Scientist: The target is a protein from a Gemmatimonadota bacterium with a ribosomal protein eL8/eL30/eS12/Gadd45 domain, and our sequence may cover only that domain. The binder is a 65-residue minibinder.

Target sequence: MENASGRARVLEMLGLAQRAGAVERGVDAARRAVREGRARLVLIAEDASAAQLKKITGLLEHRSVPCRVVGARDALGAAVGGPVLSAVAVTRREFAEPMLRHLQDGEGGRPEASGGR

Starting binder: MSEEEERERERSSRLIDRLVQLMDRLERILKENPDLSSESRERIREMYRRLIFLIIEIIMRRRRR

Predicted starting complex, target first:
């Protein structure tokens, strides 16, 4: 299963996390959260702009914060009640850990998903 | 961190920079060619999506070690 349902589920969970104050919306806020050690998970839109992605990839290369791709920018923005967004950071572990399980199965040794369509 | 790990990190950072440059070029093609067919636009968007997934996979694969 290519995990499309897992990504949809994570977008729903983002709404709850945002209401709890556990989401930093947008690349600039996400970068700050990563730099300050507050980010537990960074979520990237599947159509993130090149300029926005460039801002954050160098930082993520030097940090241990998990990073995953989710749905389109408009779906990501809608999930957190905001504008079109290329990225968000989740700042609370109780939200980030279940999201990671839905996105790649946080159990160690999970086989890489096949390169399906 | 060993010297071999540092060299690999430098290579993957350069690869990521080049992949982001490709994304930027694809964005420009879409903006500068409004007359592209729906099929051509969708193919470019699919290439773009694949670049994002590849970049994130490169970053995450390195950190799983």
């Amino acid at each position: 299963m290519e995990n499309a349902s897992g990504r949809a589920r994570v977008l729903e969970m983002l709404g709850l996390a945002q209401r709890a104050g556990a989401v930093e919306r947008g690349v600039d806020a996400a970068r700050r959260a990563v730099r300050e050690g507050r980010a537990r998970l960074v979520l990237i839109a599947e159509d993130a702009s090149a300029a926005q992605l460039k801002k954050i990839t160098g930082l993520l290369e030097h940090r241990s914060v998990p990073c995953r791709v989710v749905g389109a920018r408009d779906a990501l923005g809608a999930a957190v009640g905001g504008p079109v967004l290329s990225a968000v950071a989740v700042t609370r572990r109780e939200f980030a850990e279940p999201m990671l399980r839905h996105l790649q199965d946080g159990e160690g040794g999970r086989p890489e998903a096949s390169g399906g369509r | 961190m060993s010297e071999e790990e540092e060299r690999e990190r430098e290579r993957s950072s350069r690869l990521i920079d080049r992949l982001v440059q490709l994304m930027d070029r694809l964005e420009r093609i879409l903006k500068e060619n409004p007359d592209l067919s729906s099929e051509s636009r969708e193919r470019i968007r699919e290439m773009y999506r694949r670049l994002i997934f590849l970049i994130i996979e490169i970053i995450m694969r390195r950190r799983r070690r």

Where do they meet?

Colleague: Two binder helices lie against the target stretch from about E46 to V69, which includes loops, a helix and a strand. All structures and binding changes here are computed from modelled interfaces, not measured.

Scientist: The first round is I16N, in the binder's first helix, where isoleucine rests against target E61. What happens?

Colleague: It scores far below the starting design, and the binder can no longer be placed reliably. A polar side chain may disrupt the nonpolar packing that holds the helices in position.

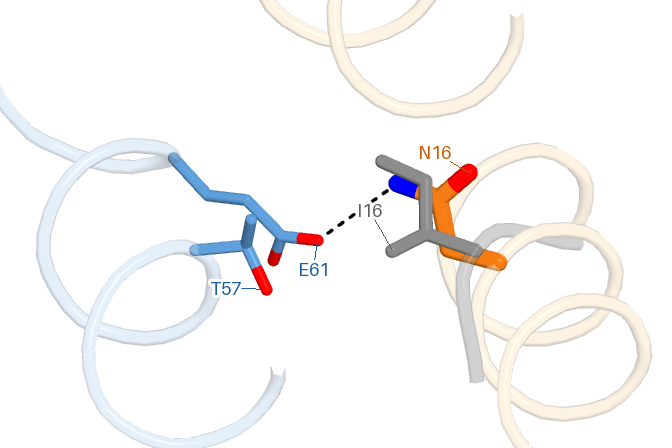
I16N near target T57 and E61, with the old side chain gray, the new one orange and target residues blue. Only one of the repeated predictions is pictured each time, with dashes for its possible hydrogen bonds; the description keeps to bonds found in a majority of the models.

Scientist: And I52Y, in the second helix? That isoleucine sits against target E46, D47, A48 and V69.

Colleague: It is predicted to impair binding severely, with no dependable arrangement of the complex. Tyrosine is probably too bulky for so enclosed a spot.

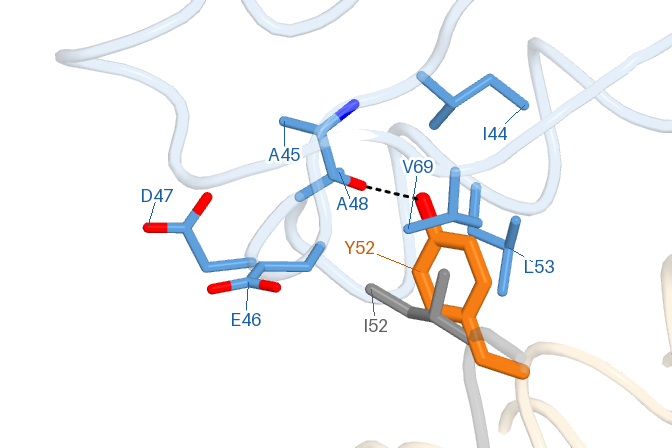
I52Y among target I44, E46, D47, A48, L53 and V69.

Scientist: Binder E27, in the first helix, touches target S49 and A50 and hydrogen bonds to the A50 backbone. What about E27M?

Colleague: It scores level with the start and isn't kept. Methionine finds no lasting contact, and binder I16 and I59 lose some packing, while binder R63 reaches target E61. The glutamate's hydrogen bond seems dispensable here.

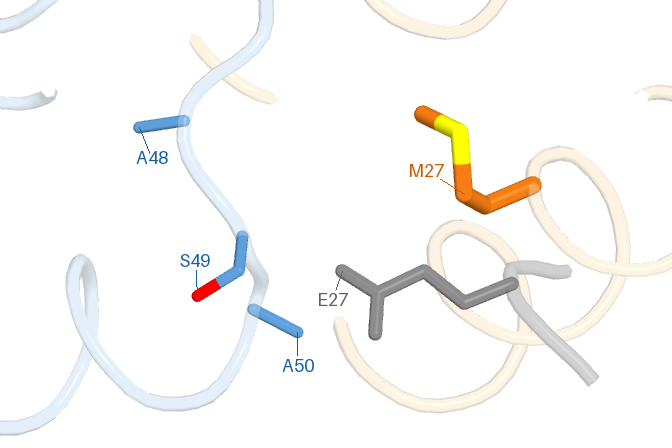
E27M beside target A48, S49 and A50.

Scientist: Next is Y48E, in the second helix. The tyrosine lies against target D47 and A48 and hydrogen bonds to the backbone of A48 and A50.

Colleague: Predicted binding is badly impaired. Glutamate makes no stable contact with the target. It lacks the ring, and its negative charge is probably unwelcome near target E46 and D47.

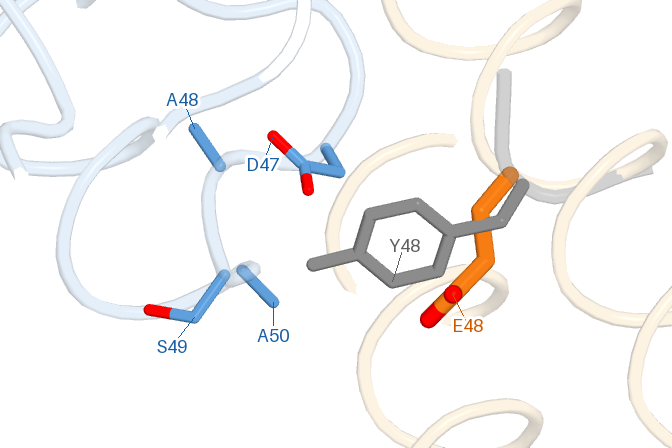
Y48E beside the target stretch from D47 to A50.

Scientist: Binder F53, also in the second helix, leans on target V69. How does F53V fare?

Colleague: It scores far below the start. Valine still touches V69, binder I52 picks up target L53, and binder I16 leaves target E61. Merely reaching V69 seems insufficient, perhaps because valine covers much less surface than a ring.

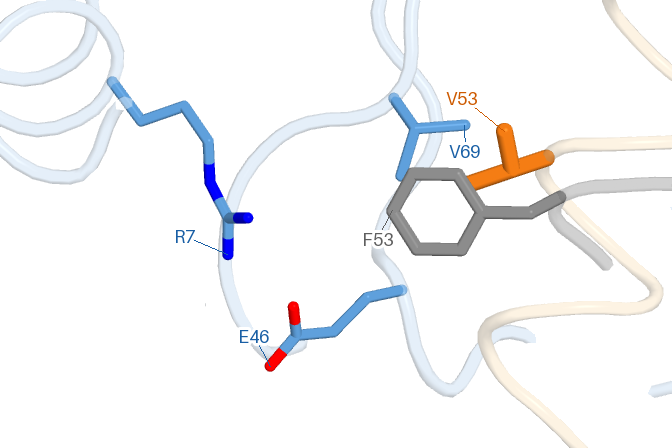
F53V with target R7, E46 and V69.

Scientist: Near the binder's end, R63 hydrogen bonds to the backbone of target L60, R63, S64 and V65, and packs against that loop. What does R63Y do?

Colleague: It is predicted to impair binding. Tyrosine keeps the bonds to target L60 and R63 but loses those to S64 and V65. A rigid ring may fit this turn less well than a flexible polar chain.

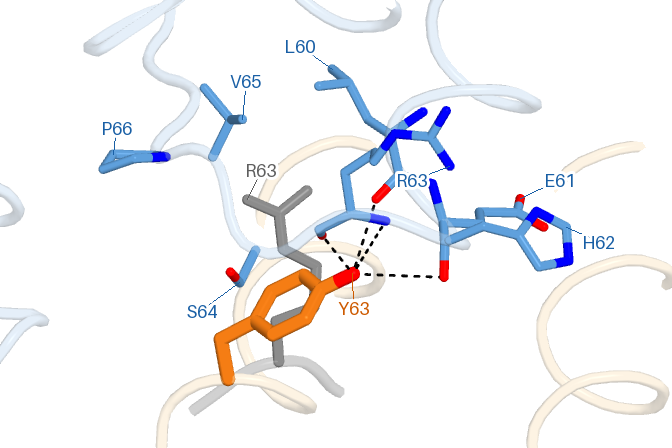
R63Y against the target segment from L60 to P66.

Scientist: What about F53L, replacing the ring on target V69 with leucine?

Colleague: That scores far below the start, and the binder's placement becomes uncertain. With both valine and leucine faring poorly, the flat aromatic shape may matter more than hydrophobicity alone.

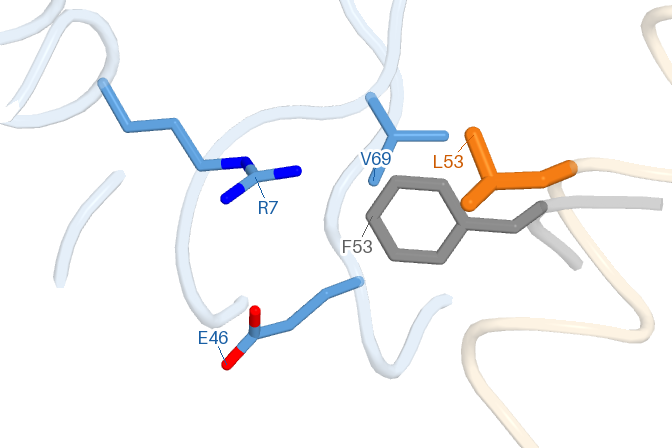
F53L near target R7, E46 and V69.

Scientist: Then R63Q, again at the binder arginine that bonds to the target loop's backbone?

Colleague: It is predicted to improve binding and becomes the current lead. Glutamine hydrogen bonds to the target V65 backbone. Binder I56 gains target I44 and R68, and binder I59 trades E61 for C67, though binder M60 loses P66 and C67. A compact, neutral amide may let the helix settle better, and it removes a positive charge near target R63.

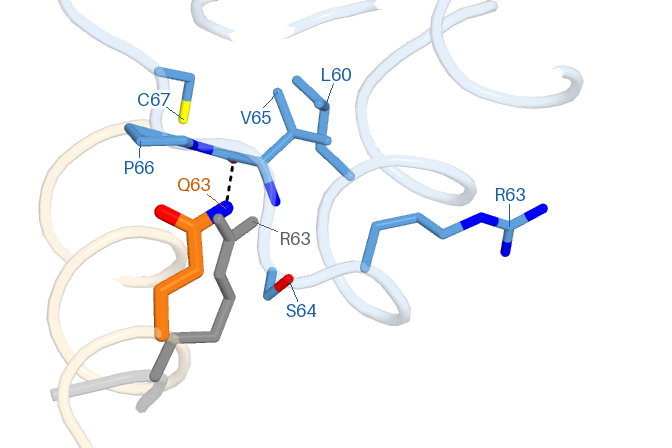
R63Q with target L60 and the segment from R63 to C67.

Scientist: In the current lead, binder F53 touches target M1, R7 and V69. How does F53Y compare?

Colleague: Predicted binding is essentially unchanged, so phenylalanine stays. Tyrosine holds V69 and hydrogen bonds to R7, while binder Q63 adds bonds to the backbone of target L60 and R63. Keeping the ring appears to be enough, and the extra bonds bring no evident gain.

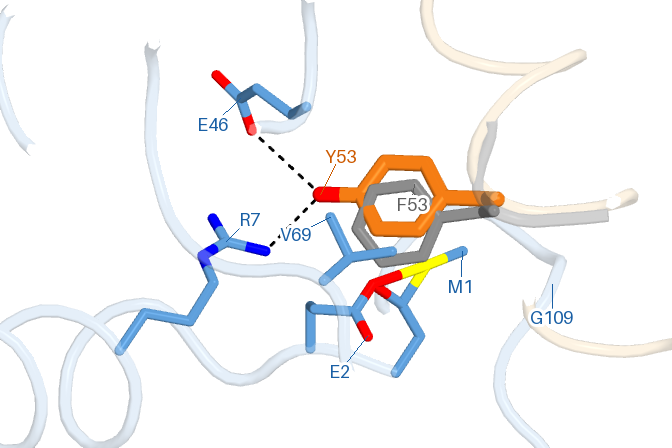
F53Y with target M1, E2, R7, E46 and V69.

Scientist: This round is I59L. That second-helix isoleucine packs against target T57, L60 and C67.

Colleague: It scores above the current lead and replaces it. Leucine keeps T57 and L60 and touches E61 instead of C67. Binder I52, I55 and M60 gain target V69, L53 and P66 respectively, while binder I16, E27 and I56 each give up some packing. Leucine's branch lies farther from the backbone, which may suit both its own helix and the target surface.

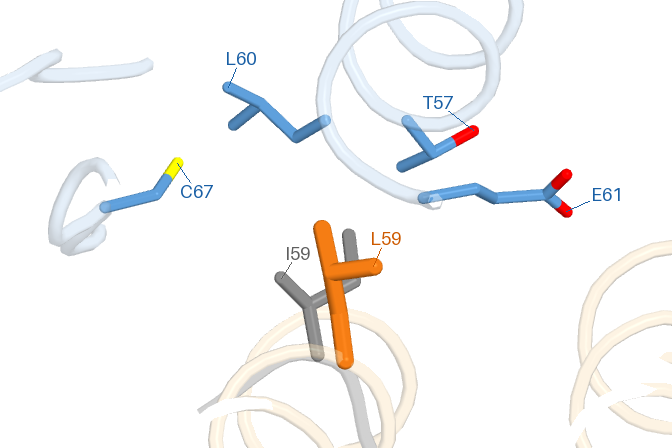
I59L among target T57, L60, E61 and C67.

Scientist: Binder V20, in the first helix, now touches target A50. What comes of V20E?

Colleague: It is predicted to impair binding sharply, and no reliable complex emerges. In this arrangement, the charge may be too buried to find water or a partner.

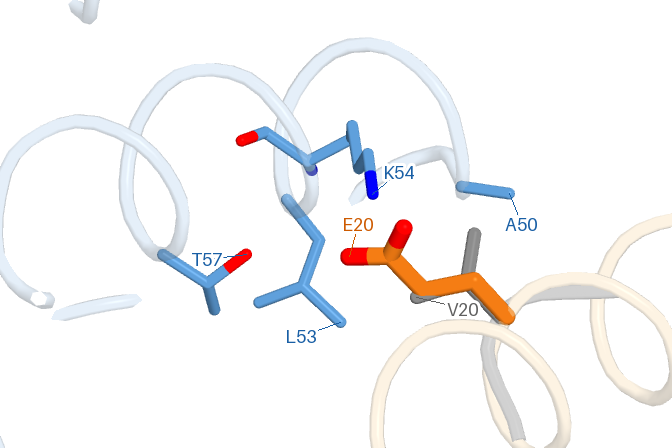
V20E laid onto the earlier design's pose, with target A50, L53, K54 and T57.

Scientist: And R64S? That arginine, at the end of the binder's second helix, has no persistent contact with the target.

Colleague: It scores far below the current lead. Serine has no lasting contact either, so the contacts don't explain the drop.

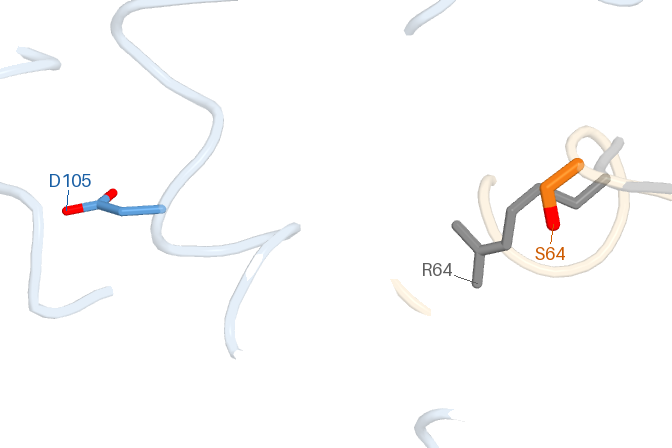
R64S with target D105.

Scientist: F53Y comes up on the lead containing L59, where the phenylalanine touches target R7 and V69. Any difference?

Colleague: It scores about even and isn't adopted. Tyrosine touches M1 and V69, with no hydrogen bond to R7. The ring on V69 looks like the consistent feature.

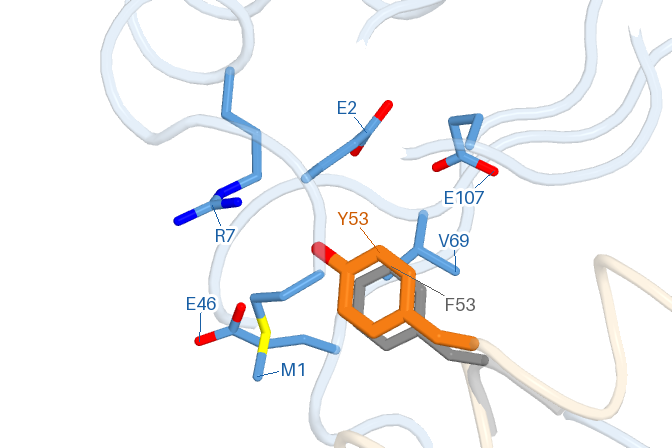
F53Y near target M1, R7, E46, V69 and E107.

Scientist: Early in the first helix, binder R9 hydrogen bonds to the target E61 backbone. What about R9H?

Colleague: Predicted binding hardly moves, and arginine remains. Histidine only grazes target E61 and H62, suggesting that this peripheral bond contributes little.

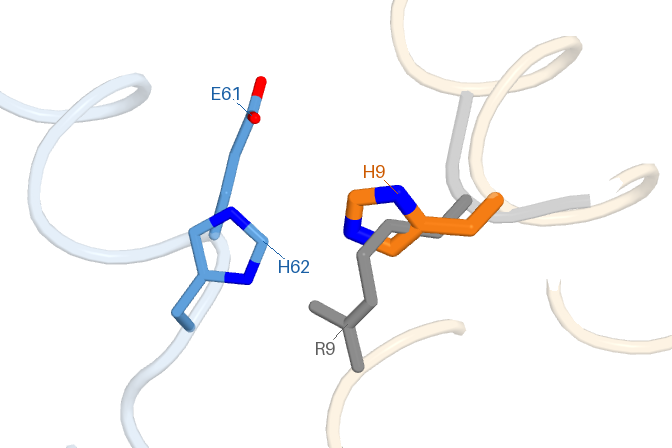
R9H beside target E61 and H62.

Scientist: Now Y48H. The binder's tyrosine rests on target D47 and bonds to the backbone of A48 and A50.

Colleague: It is predicted to improve binding, giving a new current lead. Histidine only brushes A48 and A50, but binder E27 gains packing against target S49 and A50. A smaller ring may let the loop come closer without bringing glutamate's negative charge. That is tentative, since histidine's own contacts explain little.

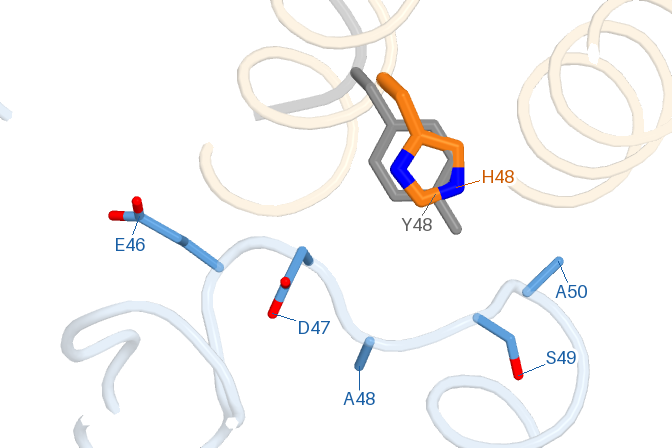
Y48H along the target stretch from E46 to A50.

Scientist: With binder E27 against target S49 and A50, and bonded to the A50 backbone, what does E27V do?

Colleague: It scores far below the current lead. Valine has no sustained target contact, though binder H48 gains target D47. Methionine lost the same contacts without penalty, so valine's short, branched shape and poor fit in helices may be responsible. E27 might also matter more alongside H48.

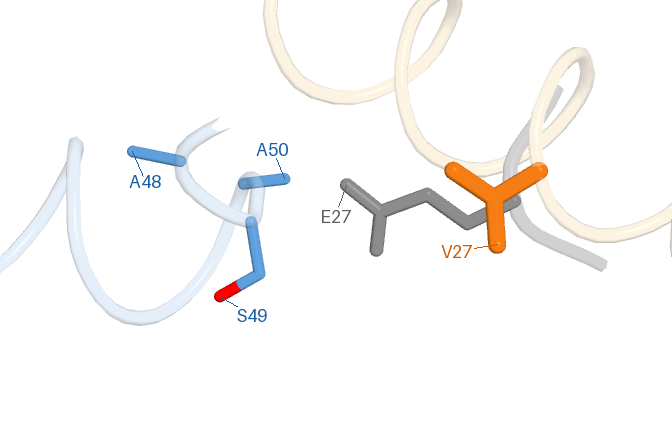
E27V near target A48, S49 and A50.

Scientist: V20E returns, this time with the binder's valine resting on target K54. How does it do?

Colleague: It scores on a par with the current lead, and valine is retained. Glutamate packs against K54 and hydrogen bonds to target T57. Binder D24 forms a salt bridge with K54, while binder E27 loses its packing on A50. The only sequence difference from the earlier V20E variant is Y48H, which may shift the binder enough to give the charge polar neighbours.

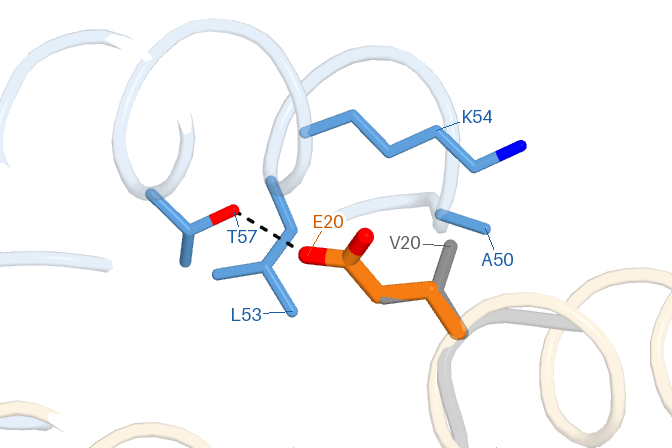
V20E with target A50, L53, K54 and T57.

Scientist: And F53Y on the lead containing H48, where phenylalanine again touches target R7 and V69?

Colleague: There is no appreciable change in predicted binding, so it isn't carried forward. Tyrosine keeps V69, and binder R49 loses its salt bridge to target E46. The two rings again seem interchangeable.

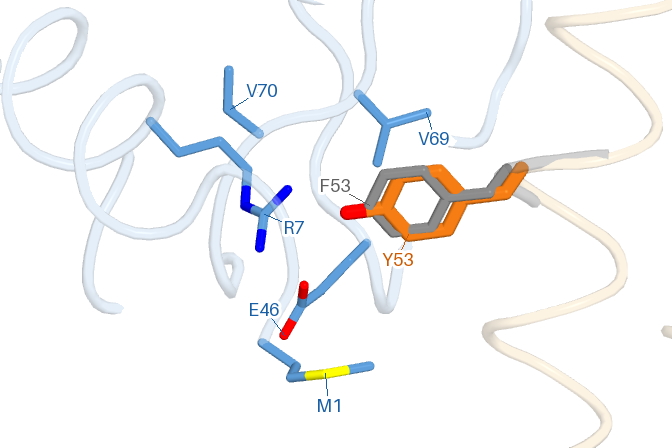
F53Y among target M1, R7, E46, V69 and V70.

Scientist: Which design is best overall?

Colleague: The one carrying the substitutions R63Q, I59L and Y48H. It scores far above the start, and its interface is predicted with confidence.

Final binder: MSEEEERERERSSRLIDRLVQLMDRLERILKENPDLSSESRERIREMHRRLIFLIIEILMRRQRR

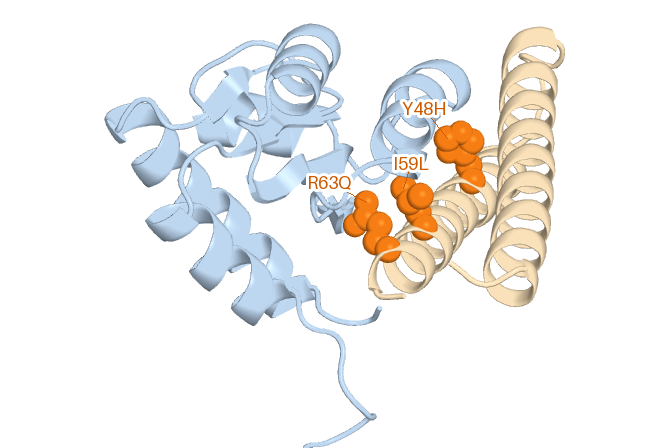
The final complex, with the target pale blue, the binder pale orange and the side chains changed by Y48H, I59L and R63Q as orange spheres.

Scientist: So what does this target want from a binder?

Colleague: The predictions favor a nonpolar face on the second helix. That means a compact aliphatic residue at binder 52 against target E46 to A48 and V69, phenylalanine or tyrosine at 53 over V69, and leucine at 59 against T57, L60 and E61. Binder M23, I55, I56 and M60 extend that packing, though none was varied.

Around this face, they favor histidine at binder 48 and glutamine at 63, where it can bond to the target loop's backbone. They also favor keeping binder I16 and R64, although neither holds a steady target contact in the final design. Position 9 tolerates histidine, and 27 tolerated methionine in the starting design.

The predictions argue against tyrosine at binder 52 or 63, valine or leucine at 53, glutamate at 48, asparagine at 16, valine at 27 and serine at 64. Glutamate at 20 depends on the rest of the binder and at best matches valine.